Researcher: The target is an archaeal sugar-specific transcriptional regulator of the TrmB family, from Halorhabdus, possibly just one domain of it.

Its sequence is: MAQPIQEMVVTETTADRALERVFGLNTSEQAVYRELLEAEGPLSAEELTGKVDCALATAYRYLDTLAEHGLVEEVARPSAAQQPAVYEATDPDEVADHMEDCVERAYRHFSSKIDSFGVEDSACPPLDPTDS

The starting minibinder is: SPRAERQLQRLLEENPDGEEIKRIVERVFKKLGVYNAEMQGDVLYLILKRGGDAERIAEEALREWMRSRLPGDPRAAHNQLIRNVLQRVR

Co-folded model of the target and the binder:
């Protein structure tokens, strides 16, 4: 709840760093998430290739990474068996809550391991991606 | 890339038939004379991720790809193979 002075200087670059640090996303994966947020409806992997300038298989890999962290969801459609899957970004407020939880778990994990040398290499396990 | 390789390795380990599926895809690519590690890896990734009959999917996707008039742009040609696979996976 408290708004420290550090939060007052948060910029676009700082938010991008938070996505990298909390979820381990590279800049292309961050760009996919932003494109999905800015879209007026769900997008397919093929539509994303034009927006982030990548190969089709690469777009699927980016989407898989984002889905593992709960940042995107495949949209279920009736009668969609022959149509490409489409994806939408998880609500930014939910993402912010997820990030706070990840940071809290990492902090608690680090505190419990003070005698055992530092934090493990995993930034944050996905929240509830297997239930989707 | 190292990230893409780790993703693929994880899927191979998670699937009890992963090594057999990998050998099937390798065999189909060799049989049809397509020597491209990136294409092979991407086809394998999609089959492991989405599921389906690996031999049927790889062979049908590659044969359709070889019969079609491919774009001169290598990325566009690669993407067409990926589309052919995506039409056949689960």

Where does it sit?

Modeller: On a largely helical surface, where target L56, A57 and Y60 form a hydrophobic patch beside R61, with acidic E29, E46, D53, D64 and E68 around them. Every structure and outcome here is a computed prediction, not a laboratory measurement.

The binder reaches this site with helices 1, 3 and 5. Each variant is made from, and compared with, the best design so far, called the parent. Substitutions always refer to the binder.

Researcher: What do R69G, N79D and L86A do?

Modeller: The variant is predicted to bind far worse. In the parent, binder N79 hydrogen-bonds to the backbone of target L56, and binder L86 rests against target L56 and Y60. Binder R69, in a loop, has no steady contact. Alanine may leave the patch underfilled, but the variant has no reliable pose from which to read new contacts.

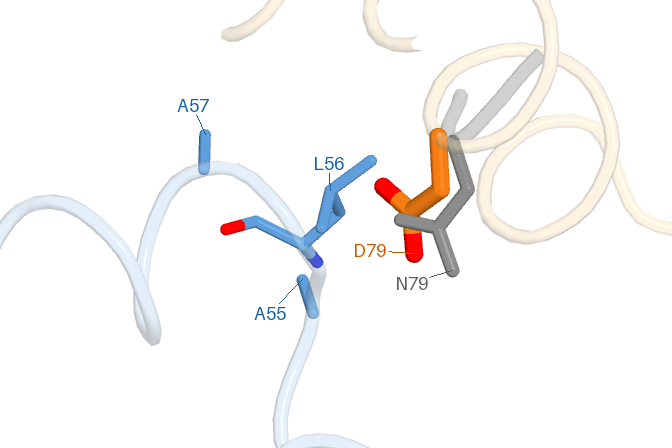
N79D overlaid on the parent's pose near target A55, L56 and A57, with the old side chain gray, the new one orange and target residues blue. Throughout, dashed lines are the polar contacts of just the one model drawn; the text counts only contacts that most of the models share.

Researcher: And R10K, D42N and K49Y?

Modeller: Predicted binding is much worse, with no dependable pose. Binder R10 and D42 originally form salt bridges with target E68 and R61 respectively, while binder K49 lies against target D64. Neutral asparagine cannot keep the bridge to target R61, which may contribute.

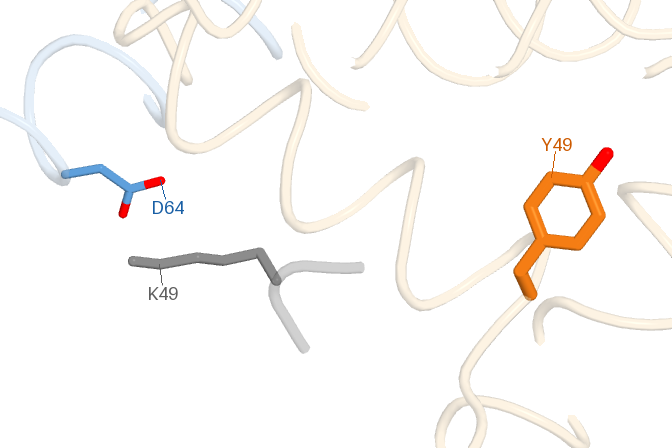
K49Y on the parent's pose, beside target D64.

Researcher: What about L8N, R75M and N79L?

Modeller: These are also predicted to bind far worse, and placement is uncertain. Binder L8 only grazes target R61, but binder R75 pairs with target D53 and lies along C54 and A55. Methionine lacks that charge, and leucine lacks asparagine's hydrogen-bonding group, so helix 5 plausibly loses its polar anchors.

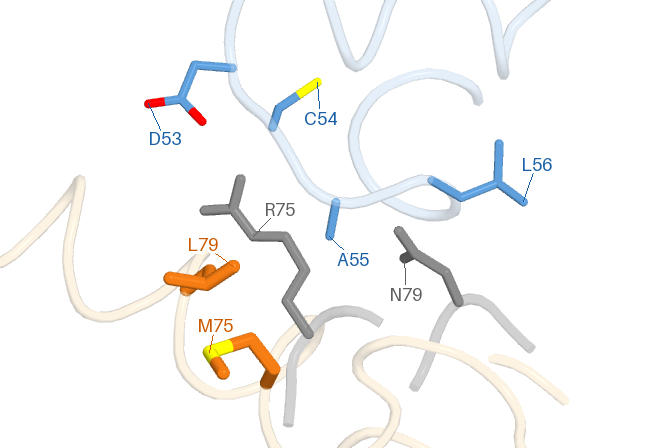
R75M and N79L on the parent's pose, near target D53, C54, A55 and L56.

Researcher: How do R3E, I82R and R83Y fare?

Modeller: Much worse in predicted binding, without a settled pose. Binder R3 and R83 normally pair with target E29 and E46, and binder I82 covers target L56 and A57. Charge repulsion, a lost salt bridge and a charge on the hydrophobic patch are all possible causes.

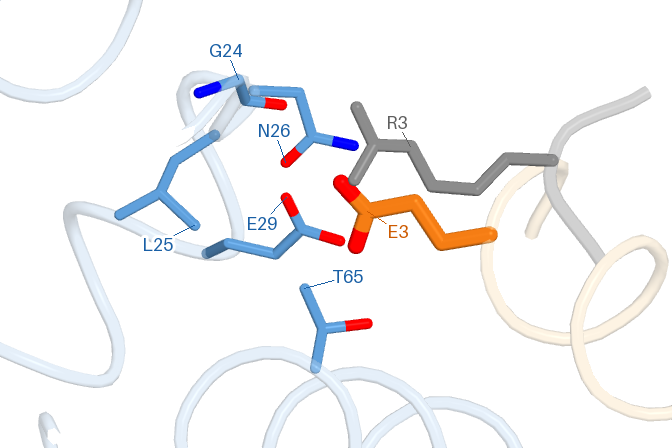
R3E on the parent's pose, near target G24 and E29.

Researcher: What happens with R3L, Q7R and L8F, all in helix 1?

Modeller: Binding is predicted to be far worse. In the parent, binder R3 also hydrogen-bonds to the backbone of target G24, and binder Q7 to target T65 and the R61 backbone. Leucine and the longer arginine may disrupt that network, though their contacts are unresolved.

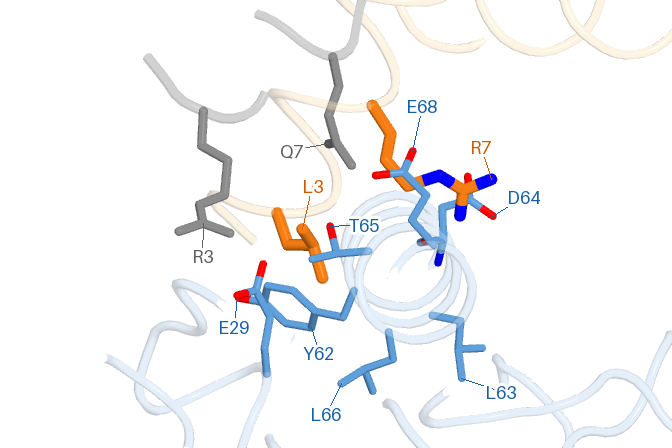
R3L and Q7R on the parent's pose, near target E29, T65 and E68.

Researcher: And L8F, D42E and R75L?

Modeller: That combination is expected to bind much worse and finds no clear position. Glutamate keeps the charge of binder D42 but may be too long for its place against target A57 and R61. Leucine cannot pair with target D53.

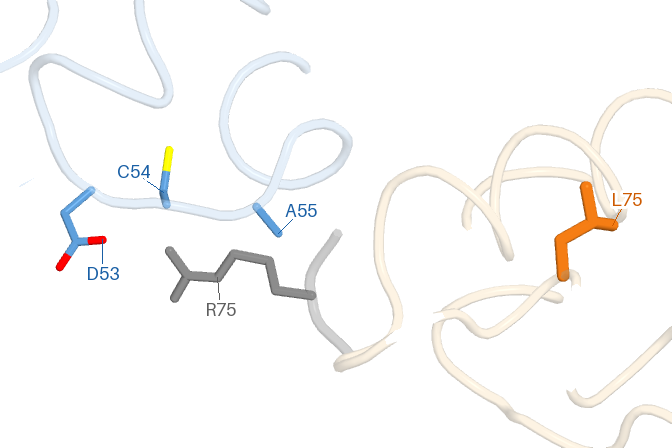
R75L on the parent's pose, beside target D53, C54 and A55.

Researcher: What of R3H, R75Y and I82H?

Modeller: The prediction is far worse binding, with no trustworthy pose. Mostly neutral rings replace the arginines that reach target E29 and D53, and a polar histidine probably suits target L56 and A57 less than isoleucine does.

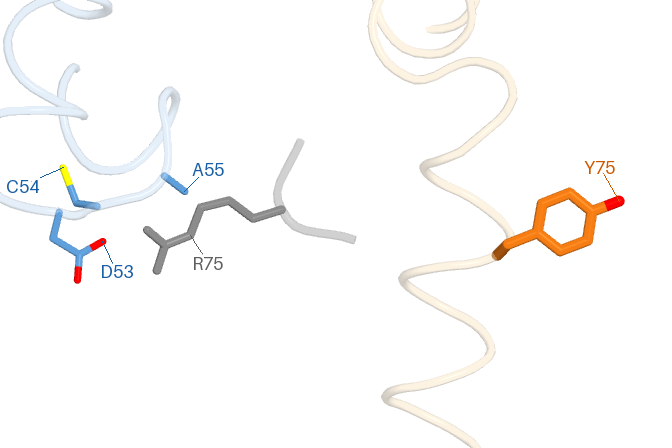
R75Y on the parent's pose, near target D53, C54 and A55.

Researcher: How about R3Y, R50S and L86E?

Modeller: Modelled binding is much worse, and the arrangement is unclear. Binder R50 only brushes target Y60, so likelier causes are the lost bridge to target E29 and an acid facing target L56 and Y60.

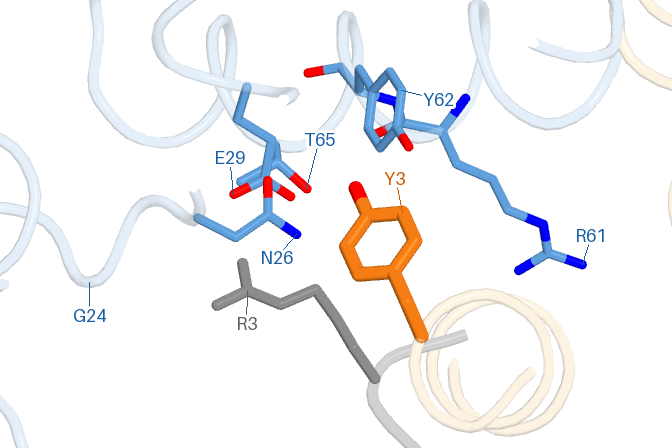
R3Y on the parent's pose, near target G24, N26 and E29.

Researcher: What do R3Q, L8N and K49H give?

Modeller: A variant predicted to bind far worse, whose contacts cannot be assigned. Glutamine can hydrogen-bond but offers target E29 no charge, and histidine may not lie along target D64 as flexible lysine does.

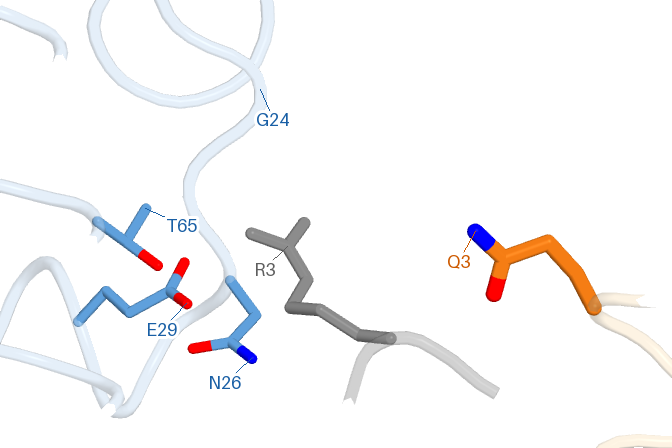
R3Q on the parent's pose, near target G24, N26 and E29.

Researcher: And Q7E, N79S and L86I?

Modeller: Predicted binding becomes much worse, with no firm pose. Glutamate brings negative charge near target T65, on an already acidic helix, and serine may fall short of the target L56 backbone. Isoleucine stays hydrophobic, and its own effect cannot be separated.

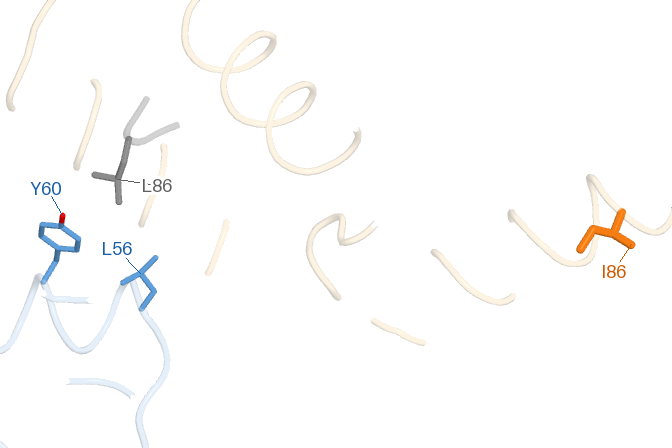
L86I on the parent's pose, beside target L56 and Y60.

Researcher: What about R3V, Y45S and R75Y?

Modeller: This variant is computed to bind far worse and has no reliable placement. Binder Y45 lies against target R61 and D64 and hydrogen-bonds to the latter. Serine is probably too small for either job, and the charges facing target E29 and D53 go too.

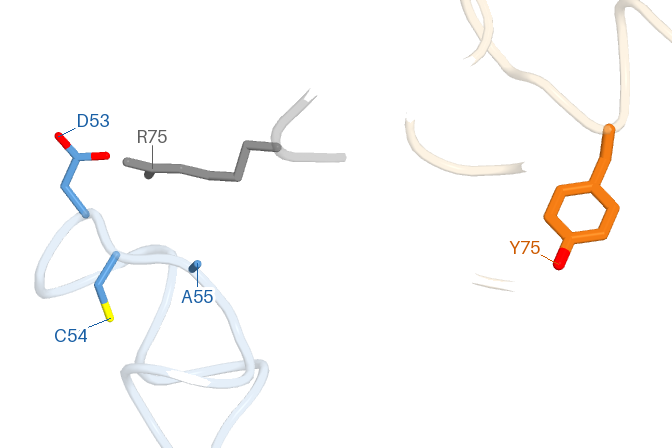
R75Y overlaid on the parent's pose, with target D53, C54 and A55.

Researcher: How do R75K, I82Q and L86K compare?

Modeller: They are predicted to bind much worse, leaving the pose in doubt. Lysine keeps a positive charge for target D53, though with shorter reach. The other substitutions put polar groups where hydrocarbon covers target L56, A57 and Y60, and burying them is probably costly.

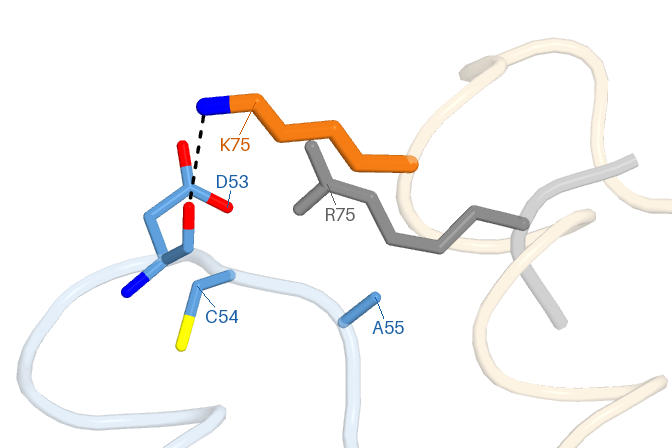
R75K near target D53, C54 and A55.

Researcher: And R50Y, N79R and L86Y?

Modeller: Expected binding is far worse. The original residues all sit by target L56 or Y60, so bulky replacements could crowd the patch. Without a credible pose, that remains a guess.

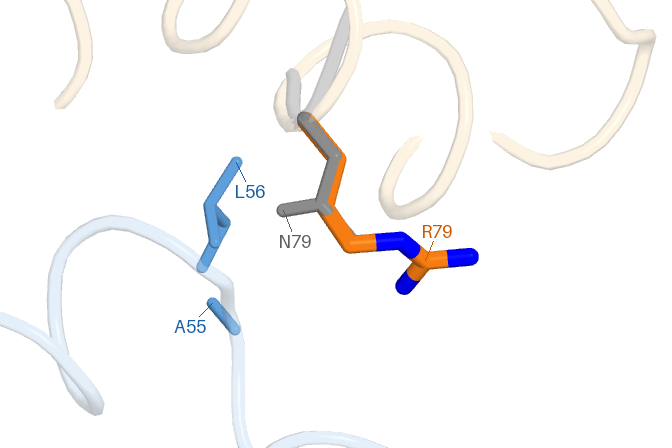
N79R on the parent's pose, beside target A55 and L56.

Researcher: What comes of R3Q, L8Y and R50K?

Modeller: Much worse predicted binding, and no definite pose. Binder L8 and R50 hardly meet the target, which points toward the lost salt bridge from binder R3 to target E29, although tyrosine could also disturb helix 1.

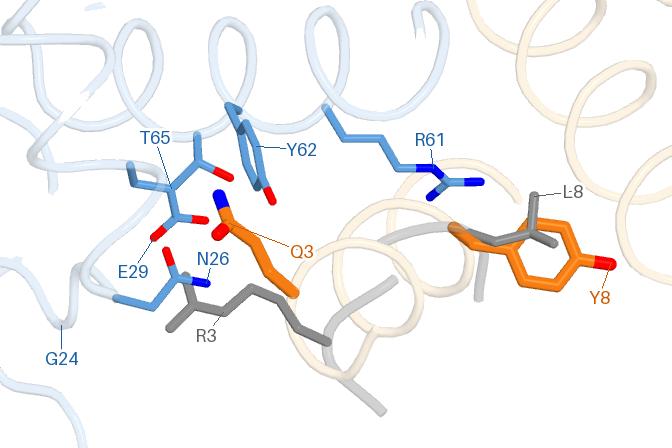
R3Q and L8Y on the parent's pose, near target G24, E29 and R61.

Researcher: What about R3N, I82V and L86I?

Modeller: The variant is predicted to bind far worse, with its contacts undetermined. Both helix 5 substitutions stay hydrophobic, but valine may cover target L56 and A57 less fully, and asparagine gives up the charge facing target E29.

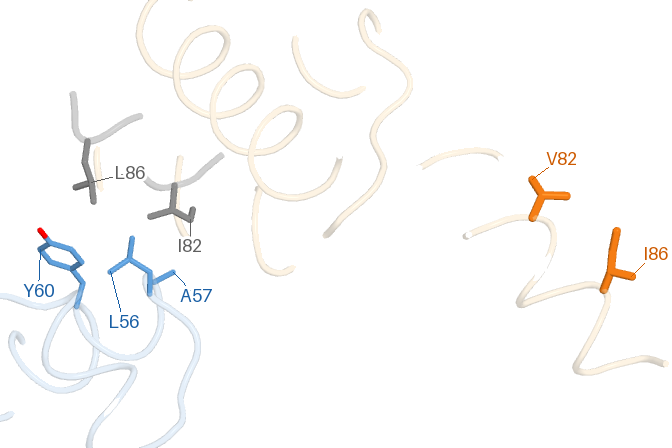
I82V and L86I on the parent's pose, beside target L56, A57 and Y60.

Researcher: And G41R, R75Q and R83E?

Modeller: Binding is modelled as much worse, with no convincing pose. Binder G41 skims target R61, so arginine there could clash or repel. Glutamine drops the charge paired with target D53, and glutamate would face the like-charged target E46.

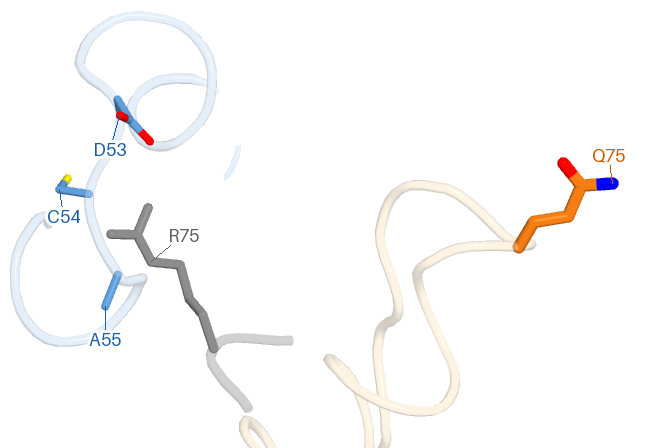
R75Q on the parent's pose, near target D53, C54 and A55.

Researcher: What do A58V, E64I and R69K do?

Modeller: This variant is predicted to bind better and becomes the parent. Binder positions 58 and 64 in helix 4, and 69 in a loop, make no steady target contact before or after. Elsewhere, binder R83 loses its packing against target E46. The contacts do not explain the gain; the more hydrophobic side chains might steady the binder's own fold.

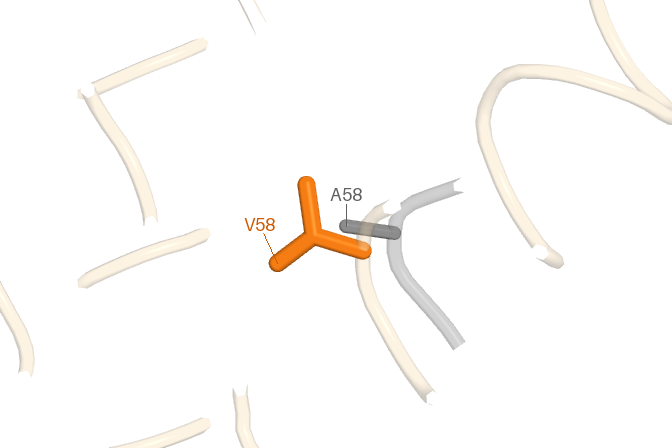
A58V, with no target residue close enough to draw.

Researcher: On that parent, how do L46M, N79D and L86I fare?

Modeller: Predicted binding is better, and all three are carried forward. In helix 3, binder L46 has no steady contact, whereas the longer, flexible M46 settles against target A57 and Y60. Binder D79 keeps the packing and backbone hydrogen bond with target L56, and binder I86 keeps the contact with target Y60. Binder R50 also gains a salt bridge to target D64.

The added contacts plausibly help, though no substitution is tested alone. N79D and L86I both appear in much poorer variants too, so a combination's result need not apply to each member.

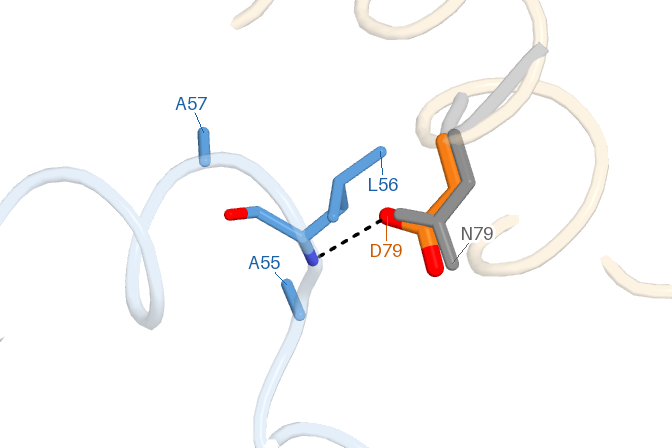
N79D beside target A55, L56 and A57.

Researcher: Which design is best overall?

Modeller: The one carrying L46M, A58V, E64I, R69K, N79D and L86I. It is predicted to bind far better than the start, with a confidently modelled interface.

Its sequence is: SPRAERQLQRLLEENPDGEEIKRIVERVFKKLGVYNAEMQGDVLYMILKRGGDAERIVEEALRIWMRSKLPGDPRAAHDQLIRNVIQRVR

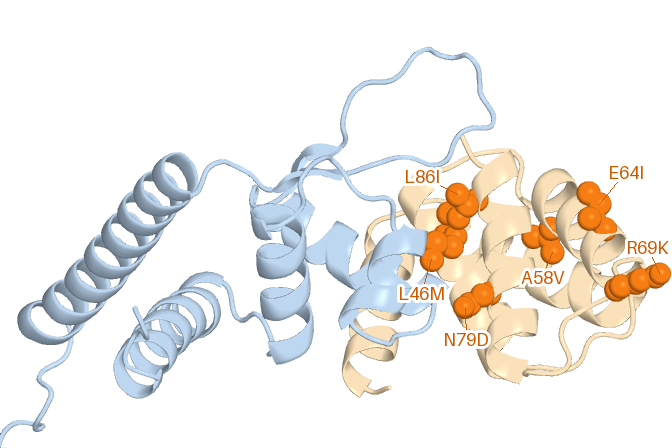
The final complex, with the target pale blue, the binder pale orange and side chains that differ from the start as orange spheres.

Researcher: What does this target want from a binder?

Modeller: The predictions favor a hydrophobic center ringed by matching charges. Binder M46, I82 and I86 cover the patch of target L56, A57 and Y60. Arginines at binder positions 3, 10, 50, 75 and 83 meet target E29, E68, D64, D53 and E46 respectively. Binder K49 also pairs with target E68, and binder D42 with target R61. Hydrogen bonds join binder Q7, Y45 and D79 to target T65, D64 and the L56 backbone, in that order.

They disfavor combinations that replace binder R3 or R75, put polar or tiny side chains over the patch, or bring like charges together. Since the substitutions come in groups, each position's role is an inference, but the favored pattern keeps the salt bridges and extends nonpolar cover over target A57 and Y60.